Engineer: The target is the lysozyme inhibitor LprI N-terminal domain-containing protein from Pseudomonas: MRYEAAPANAAAHASPESAQPESETDLNQNRAEQCRKELDVLKVYNKASYVKYEAEYQAIAAKTAKYMEIKDSLGSDLNYMVMPAYQFQIREFCFRVKTRLSELVLRQAK

The starting nanobody, numbered sequentially along its chain, is: DVQLQESGGGLVQAGGSLRLSCAASGSFSRFYAVGWWRQAPGKEREFVARINYQGYGELADSVKGRFTISIDSAENTLALQMNRLKPEDTAVYYCFAQSFFFYWGQGTQVTVSS

This is the structural model for those sequences.
Amino acid sequence: MRYEAAPANAAAHASPESAQPESETDLNQNRAEQCRKELDVLKVYNKASYVKYEAEYQAIAAKTAKYMEIKDSLGSDLNYMVMPAYQFQIREFCFRVKTRLSELVLRQAK
Amino acid sequence: DVQLQESGGGLVQAGGSLRLSCAASGSFSRFYAVGWWRQAPGKEREFVARINYQGYGELADSVKGRFTISIDSAENTLALQMNRLKPEDTAVYYCFAQSFFFYWGQGTQVTVSS
Repeated sequence: MRYEAAPANAAAHASPESAQPESETDLNQNRAEQCRKELDVLKVYNKASYVKYEAEYQAIAAKTAKYMEIKDSLGSDLNYMVMPAYQFQIREFCFRVKTRLSELVLRQAK
Repeated sequence: DVQLQESGGGLVQAGGSLRLSCAASGSFSRFYAVGWWRQAPGKEREFVARINYQGYGELADSVKGRFTISIDSAENTLALQMNRLKPEDTAVYYCFAQSFFFYWGQGTQVTVSS
């Protein structure tokens, strides 16, 4: 599924028949979807950790949504600096979720 | 992988009602916002309605008082109740969900005849 707001183009290109991820956008979407999955699994292992990271997930999504509302009004120079900062925040957050989950899973596997 | 599937579209006479539904592969509560956009032939896509994760809903001015957006948590479905439909409501209606990225359904056709 493409994250761009072009449904007619989405019907032509974003359908499941293009399922193999071959671009950086597809790979980032796959990593973010894996991140969501791992966060959901965290609930099974430790509810307090889940609640904490879920709140942070929503805070990051709110910032991303706000940026997406204004990015077309920003010049390319500003977007060049700001977009990578959001991408880094997402990747760093998802790394912390994976790390916490791995710690909990390994502890229980003993 | 987020998958969204709309249903409930069809042909209806002016003044009638339709209820659109959107099913997701995961819980709608995990998204920052979910909602509906529509696109009429030859026009740009237009916002219809959304609900954010705090439960705050927003409707486009053109549909206020006629449309209602809701989430059924028990069935994990997003619904758009459309009343007093007009020919200008004729469009393809797209479900959307937003987290770090926007996700779109394939669309469902709504046609309002006079």

Analyst: All structures and binding effects here are inferred by computation, not measured.

Engineer: True or false: a nanobody with Gln98 to Leu and Phe100 to Glu is predicted to bind about as well as the start.

Analyst: False; it is predicted to bind worse. Neither this CDR3 mutant nor the start has a reliable pose, so contacts cannot say why. The start remains the working design.

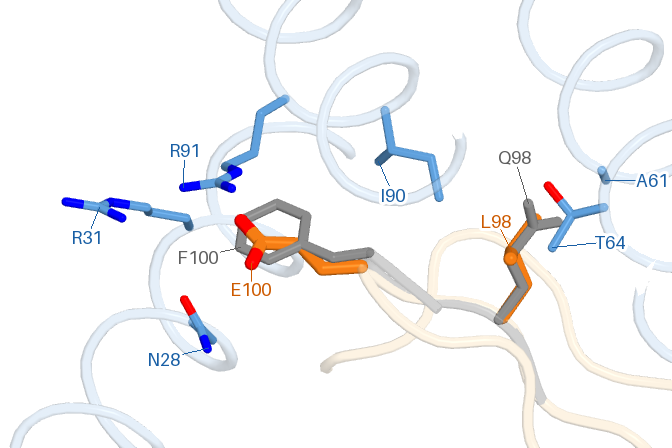
Gln98 to Leu and Phe100 to Glu, overlaid on the mutant's pose, with old side chains gray, new ones orange, and target residues including Thr64 and Ile90 blue. The close-ups each come from a single predicted structure, whose polar contacts are dashed; the text goes by what most predictions agree on, which may be fewer bonds.

Engineer: If we introduce Phe100 to Tyr, should we expect improvement?

Analyst: No, expect a decline. The ring gains only a hydroxyl, but its surroundings are uncertain in both models.

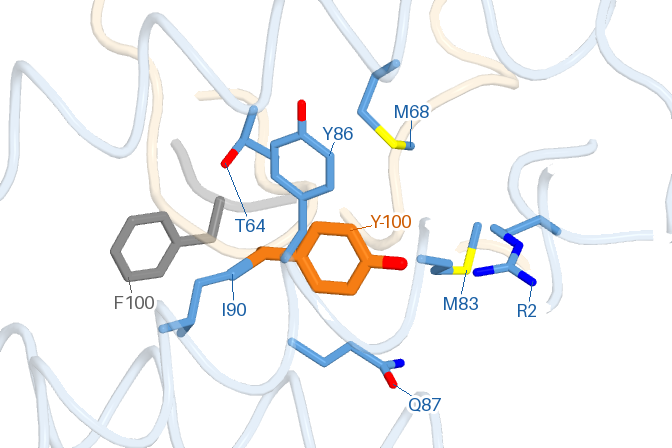
Phe100 to Tyr, with target Thr64, Met68, Tyr86 and Ile90.

Engineer: Does Tyr103 to Ile push affinity up or down?

Analyst: Down, by prediction. CDR3 loses an aromatic ring, and again there is no dependable placement to interpret.

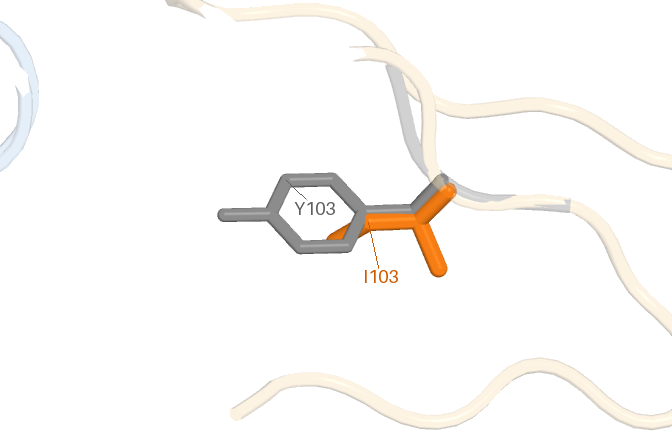
Tyr103 to Ile, overlaid on the mutant's pose, with no target residue close enough to draw.

Engineer: My claim is that Ala33 to Gln leaves predicted binding about the same.

Analyst: False; predicted binding improves, and this becomes the working design. The nanobody now takes a credible pose, with CDR1's Gln33 just grazing target Ala65. So light a contact hardly explains the gain.

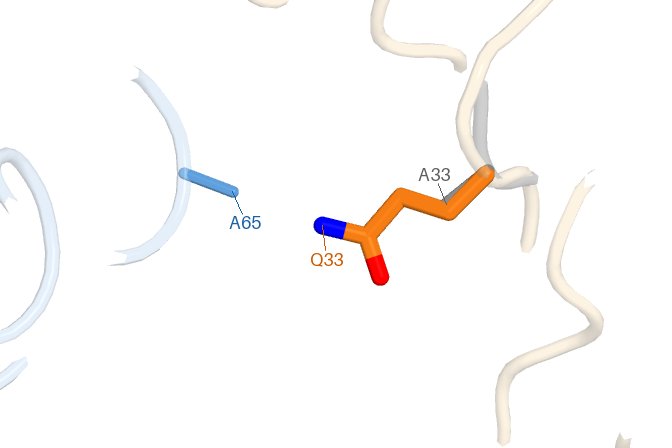
Ala33 to Gln, overlaid on the mutant's pose, with target Ala65.

Engineer: Should we expect a gain from Phe31 to Leu, Phe100 to Tyr and Phe101 to Leu together?

Analyst: No, expect a steep decline, with no clear pose. In the working design, Phe31 brushes target Gln58, Phe100 nestles among target Tyr57, Ile60, Ala61, Ile90 and Phe93, and Phe101 lies against target Asn28, Gln29 and Ala32. A hydroxyl may suit Phe100's greasy pocket poorly, though the three effects cannot be separated here.

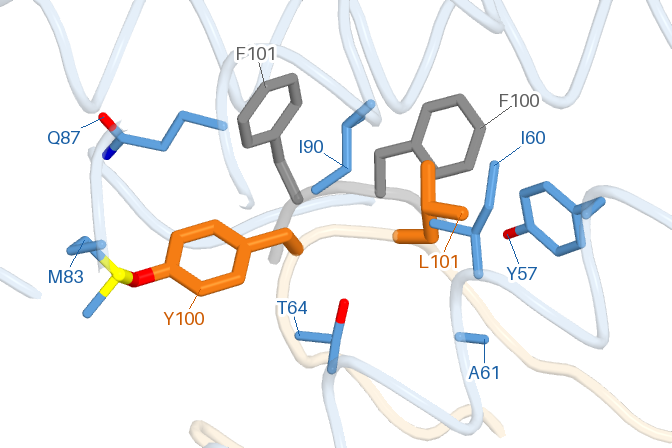
Phe100 to Tyr and Phe101 to Leu, with target Tyr57, Ile60 and Ile90.

Engineer: Which way do Tyr32 to Asp, Ile51 to Met and Phe102 to Trp move affinity?

Analyst: Far down, in the prediction, and the pose becomes uncertain. Beforehand, Tyr32 covers target Ala61, Ala62 and Ala65, Phe102 rests on target Met68, and Ile51 has no lasting contact. A carboxylate on that alanine patch is plausibly costly, but the other mutations may contribute.

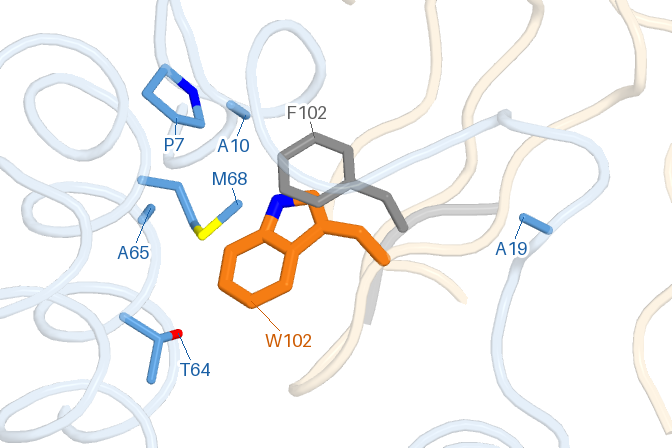
Phe102 to Trp, with target Thr64, Ala65 and Met68.

Engineer: True or false: the mutant with Gly55 to Tyr and Phe100 to Trp roughly matches the working design in modelled binding.

Analyst: False; modelled binding is weaker. Position 55 in CDR2 makes no steady contact either way. Trp100 keeps the pocket contacts, adds target Ala32, Cys35 and Cys94, and hydrogen-bonds to the backbone of target Tyr57. The pose shifts, with binder Arg30 trading target Asp40 for Gln58. The larger ring may displace the nanobody, though it is not tested alone.

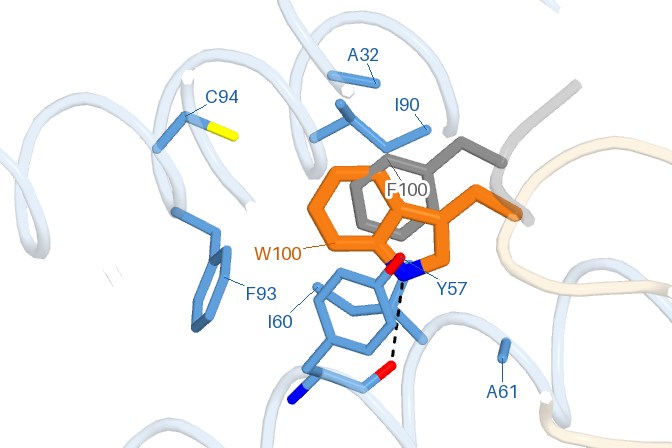
Phe100 to Trp, with target Tyr57, Ile60, Phe93 and Cys94.

Engineer: Would Phe100 to Ile improve the binder?

Analyst: No, expect a large decline. The ring's packing between target helices gives way to no trustworthy pose. Isoleucine is hydrophobic too, so the pocket seems to need phenylalanine's size and flat shape.

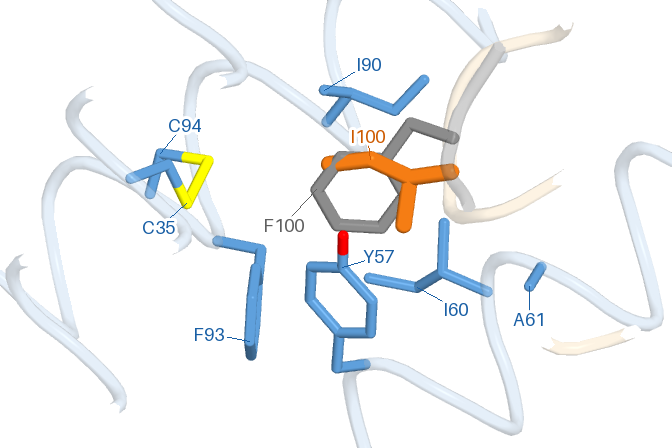
Phe100 to Ile, with target Tyr57, Ile60, Ile90 and Phe93.

Engineer: What is your view of Gly57 to Gln: affinity up or down?

Analyst: Neither, the prediction suggests. The pose shifts, but neither residue at this CDR2 position holds a target contact. Glycine stays.

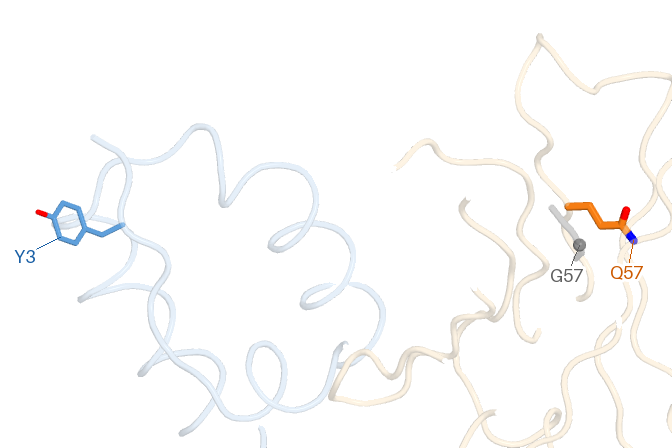
Gly57 to Gln, with target Tyr3.

Engineer: Suppose I claim that Phe101 to Tyr makes little difference to computed binding.

Analyst: False; computed binding is stronger, and Tyr101 joins the working design. The ring still meets target Asn28, Gln29 and Ala32, and in an adjusted pose reaches Tyr3, Ile90 and Gln87, hydrogen-bonding to the last. This partly polar site seems to suit a ring with a polar tip.

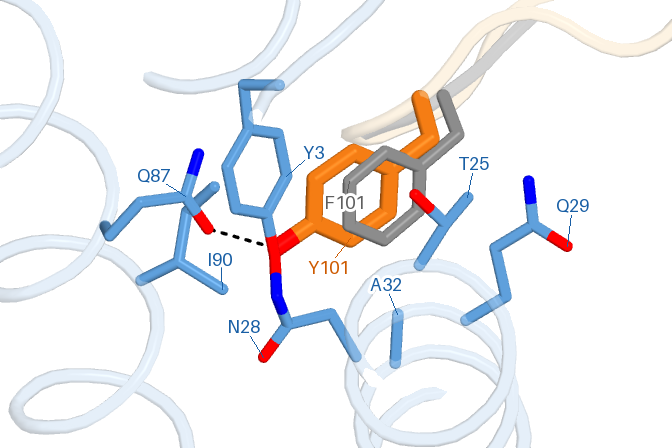
Phe101 to Tyr, with target Asn28, Gln29, Gln87 and Ile90.

Engineer: If we introduce Phe31 to Leu alone, should binding improve?

Analyst: No, expect it to weaken. Either side chain only skims target Gln58, but the pose moves, parting binder Arg30 from target Asp40 and binder Ser99 from target Tyr57. Phe31 may help by positioning the loops.

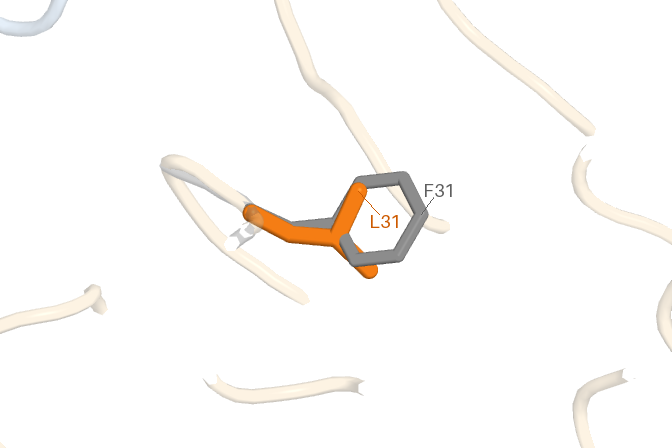
Phe31 to Leu, with no target residue close enough to draw.

Engineer: Do Ser99 to Gly and Phe102 to Tyr raise or lower affinity?

Analyst: They raise predicted affinity, and both are kept. Ser99 leans on target Tyr57, whereas Gly99 lightly touches target Tyr57, Ala61 and Thr64. Tyr102 keeps target Met68 but loses Ala65. The shifted pose brings binder Phe100 against target Cys94, so the loop may seat better, though neither mutation can take sole credit.

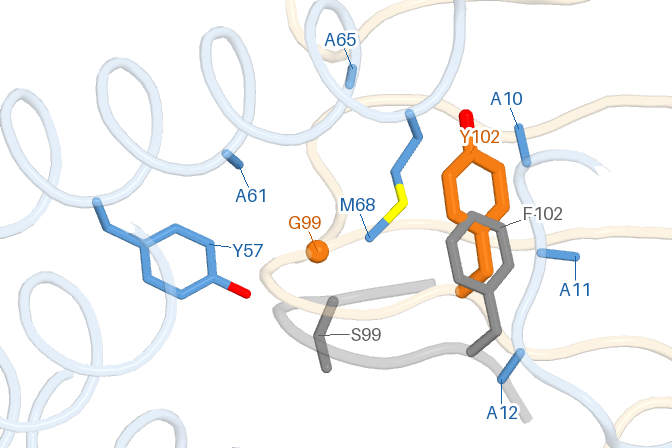
Ser99 to Gly and Phe102 to Tyr, with target Tyr57, Ala61 and Met68.

Engineer: True or false: Phe31 to Thr, Tyr101 to His and Tyr103 to Asp leave expected binding about level.

Analyst: False; expected binding is far worse, with no settled pose. Three rings change at once: Phe31 near target Gln58, Tyr101 on target Asn28, Ala32 and Ile90, and Tyr103 on target Gln29. Smaller, more polar replacements probably cannot supply the same packing.

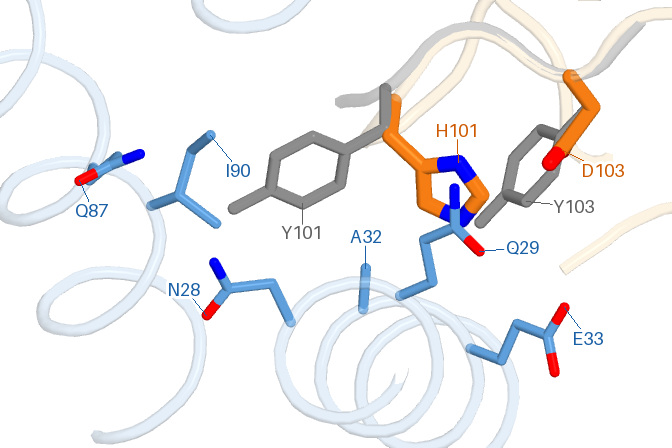
Tyr101 to His and Tyr103 to Asp, overlaid on the earlier pose, with target Asn28, Gln29 and Glu33.

Engineer: Should Phe31 to Met with Tyr102 to Asp bring an improvement?

Analyst: No, expect a sharp drop. Phe31's light touch on target Gln58 and Tyr102's contact with target Met68 give way to an uncertain placement. A charge beside methionine may be unfavorable, but losing Phe31 could also matter.

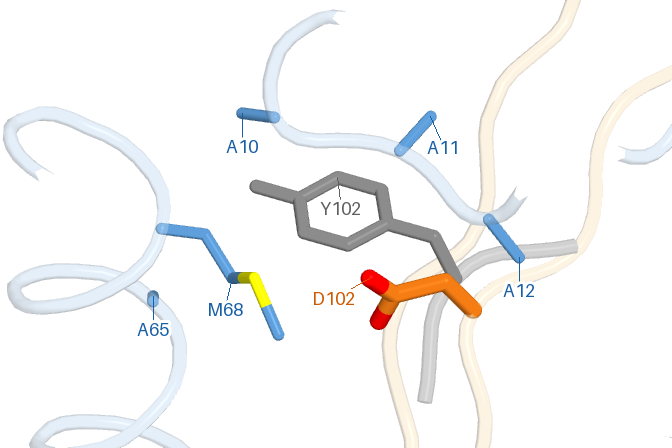
Tyr102 to Asp, overlaid on the earlier pose, with target Ala65 and Met68.

Engineer: Does Tyr53 to Asn send affinity up or down?

Analyst: Down, as modelled. This CDR2 residue exchanges packing against target Gln58 for a hydrogen bond to it, and binder Tyr103 slips off target Gln29. The bond apparently does not repay the lost packing.

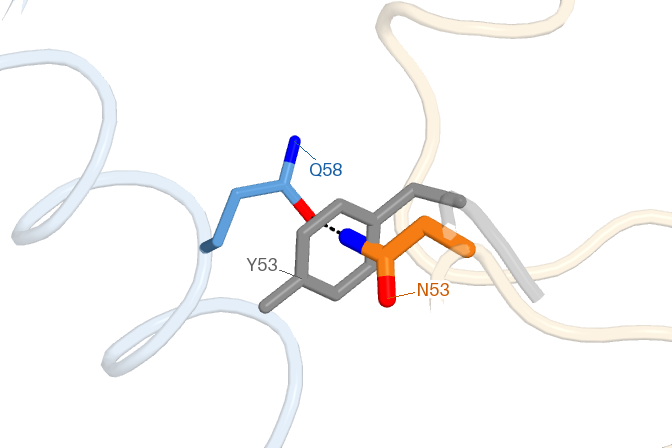
Tyr53 to Asn, with target Gln58.

Engineer: I claim that the Tyr102 to Ala mutant and the working design are predicted to bind about equally.

Analyst: True, the predictions are about equal, and Tyr102 stays. Alanine gives up target Met68 and just reaches Gln29. As the pose shifts, binder Phe100 loses target Cys94 but gains a backbone hydrogen bond to Thr64, while binder Gln98 loses its bond to target Ala61. The ring at 102 looks dispensable.

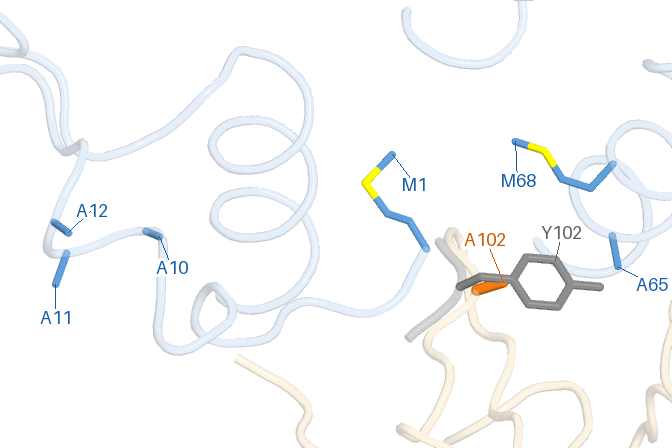
Tyr102 to Ala, with target Met1, Ala65 and Met68.

Engineer: Can we expect better binding from Tyr32 to Lys?

Analyst: No, expect much worse. Tyrosine covers target Ala61, Ala62 and Ala65; lysine sits elsewhere, in a different pose, forming a salt bridge with target Glu54 but approaching the like charge of Arg36. As the aspartate mutant also suggests, the alanine patch seems to prefer a ring to either charge.

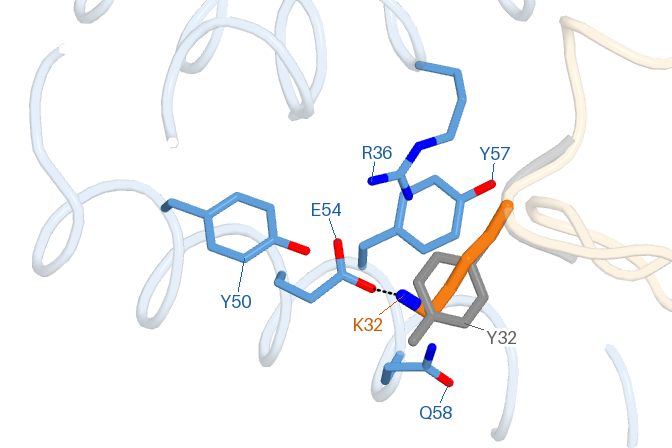
Tyr32 to Lys, overlaid on the mutant's pose, with target Arg36, Glu54 and Tyr57.

Engineer: Where do Glu58 to Asp, Gln98 to Asn and Gly99 to Asn take affinity?

Analyst: Up, by prediction, and all three are kept. Where glycine makes only glancing contacts, Asn99 rests on target Ala32 and hydrogen-bonds to its backbone and to target Tyr57. Asn98 loses glutamine's bond to the target Ala61 backbone and most of its contact with Ala65. Binder position 58 has no steady partner before or after. In the shifted pose, binder Tyr32 replaces Tyr53 against target Gln58, binder Trp104 gains target Tyr3, and binder Phe100 leaves target Cys94. Asn99's bridging may explain the gain, but no mutant isolates it.

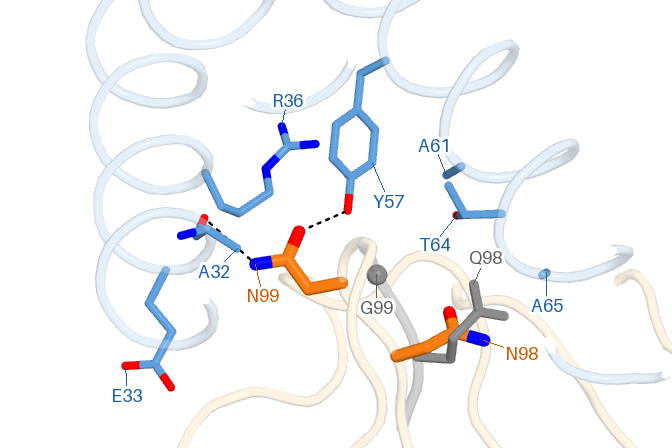
Gln98 to Asn and Gly99 to Asn, with target Ala32, Tyr57, Ala61 and Ala65.

Engineer: Which design comes out best overall?

Analyst: The one carrying Ala33 to Gln, Glu58 to Asp, Gln98 to Asn, Ser99 to Asn, Phe101 to Tyr and Phe102 to Tyr. It has a confidently modelled interface and is predicted to bind far better than the start: DVQLQESGGGLVQAGGSLRLSCAASGSFSRFYQVGWWRQAPGKEREFVARINYQGYGDLADSVKGRFTISIDSAENTLALQMNRLKPEDTAVYYCFANNFYYYWGQGTQVTVSS

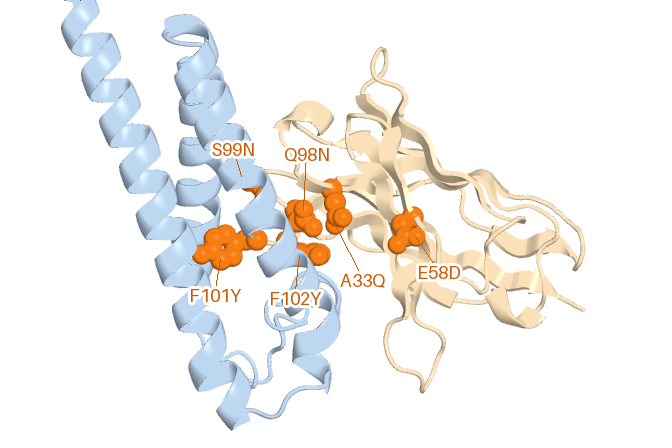
The final complex, with the target pale blue, the binder pale orange and side chains that differ from the start as orange spheres.

Engineer: What does this target want from a binder?

Analyst: The predictions favor aromatic rings against its helices. Binder Phe100 fills the hydrophobic pocket around target Ile60 and Phe93, binder Tyr32 covers the alanine patch, and binder Tyr101 and Tyr103 meet the more polar surface around target Gln29. A short hydrogen-bonding side chain fits at binder position 99, and Phe31 and Gln33 are favored despite little direct contact. Binder Arg45 and Arg50 form salt bridges with target Asp72 and Glu69, although no mutant tests them.

The predictions disfavor replacing binder Phe100, putting a charge at 32, or giving up the rings at 31, 53 and 103. Position 102 tolerates alanine, but aspartate there is suspect. A new hydrogen bond or salt bridge is no assurance of better predicted binding when it costs aromatic packing.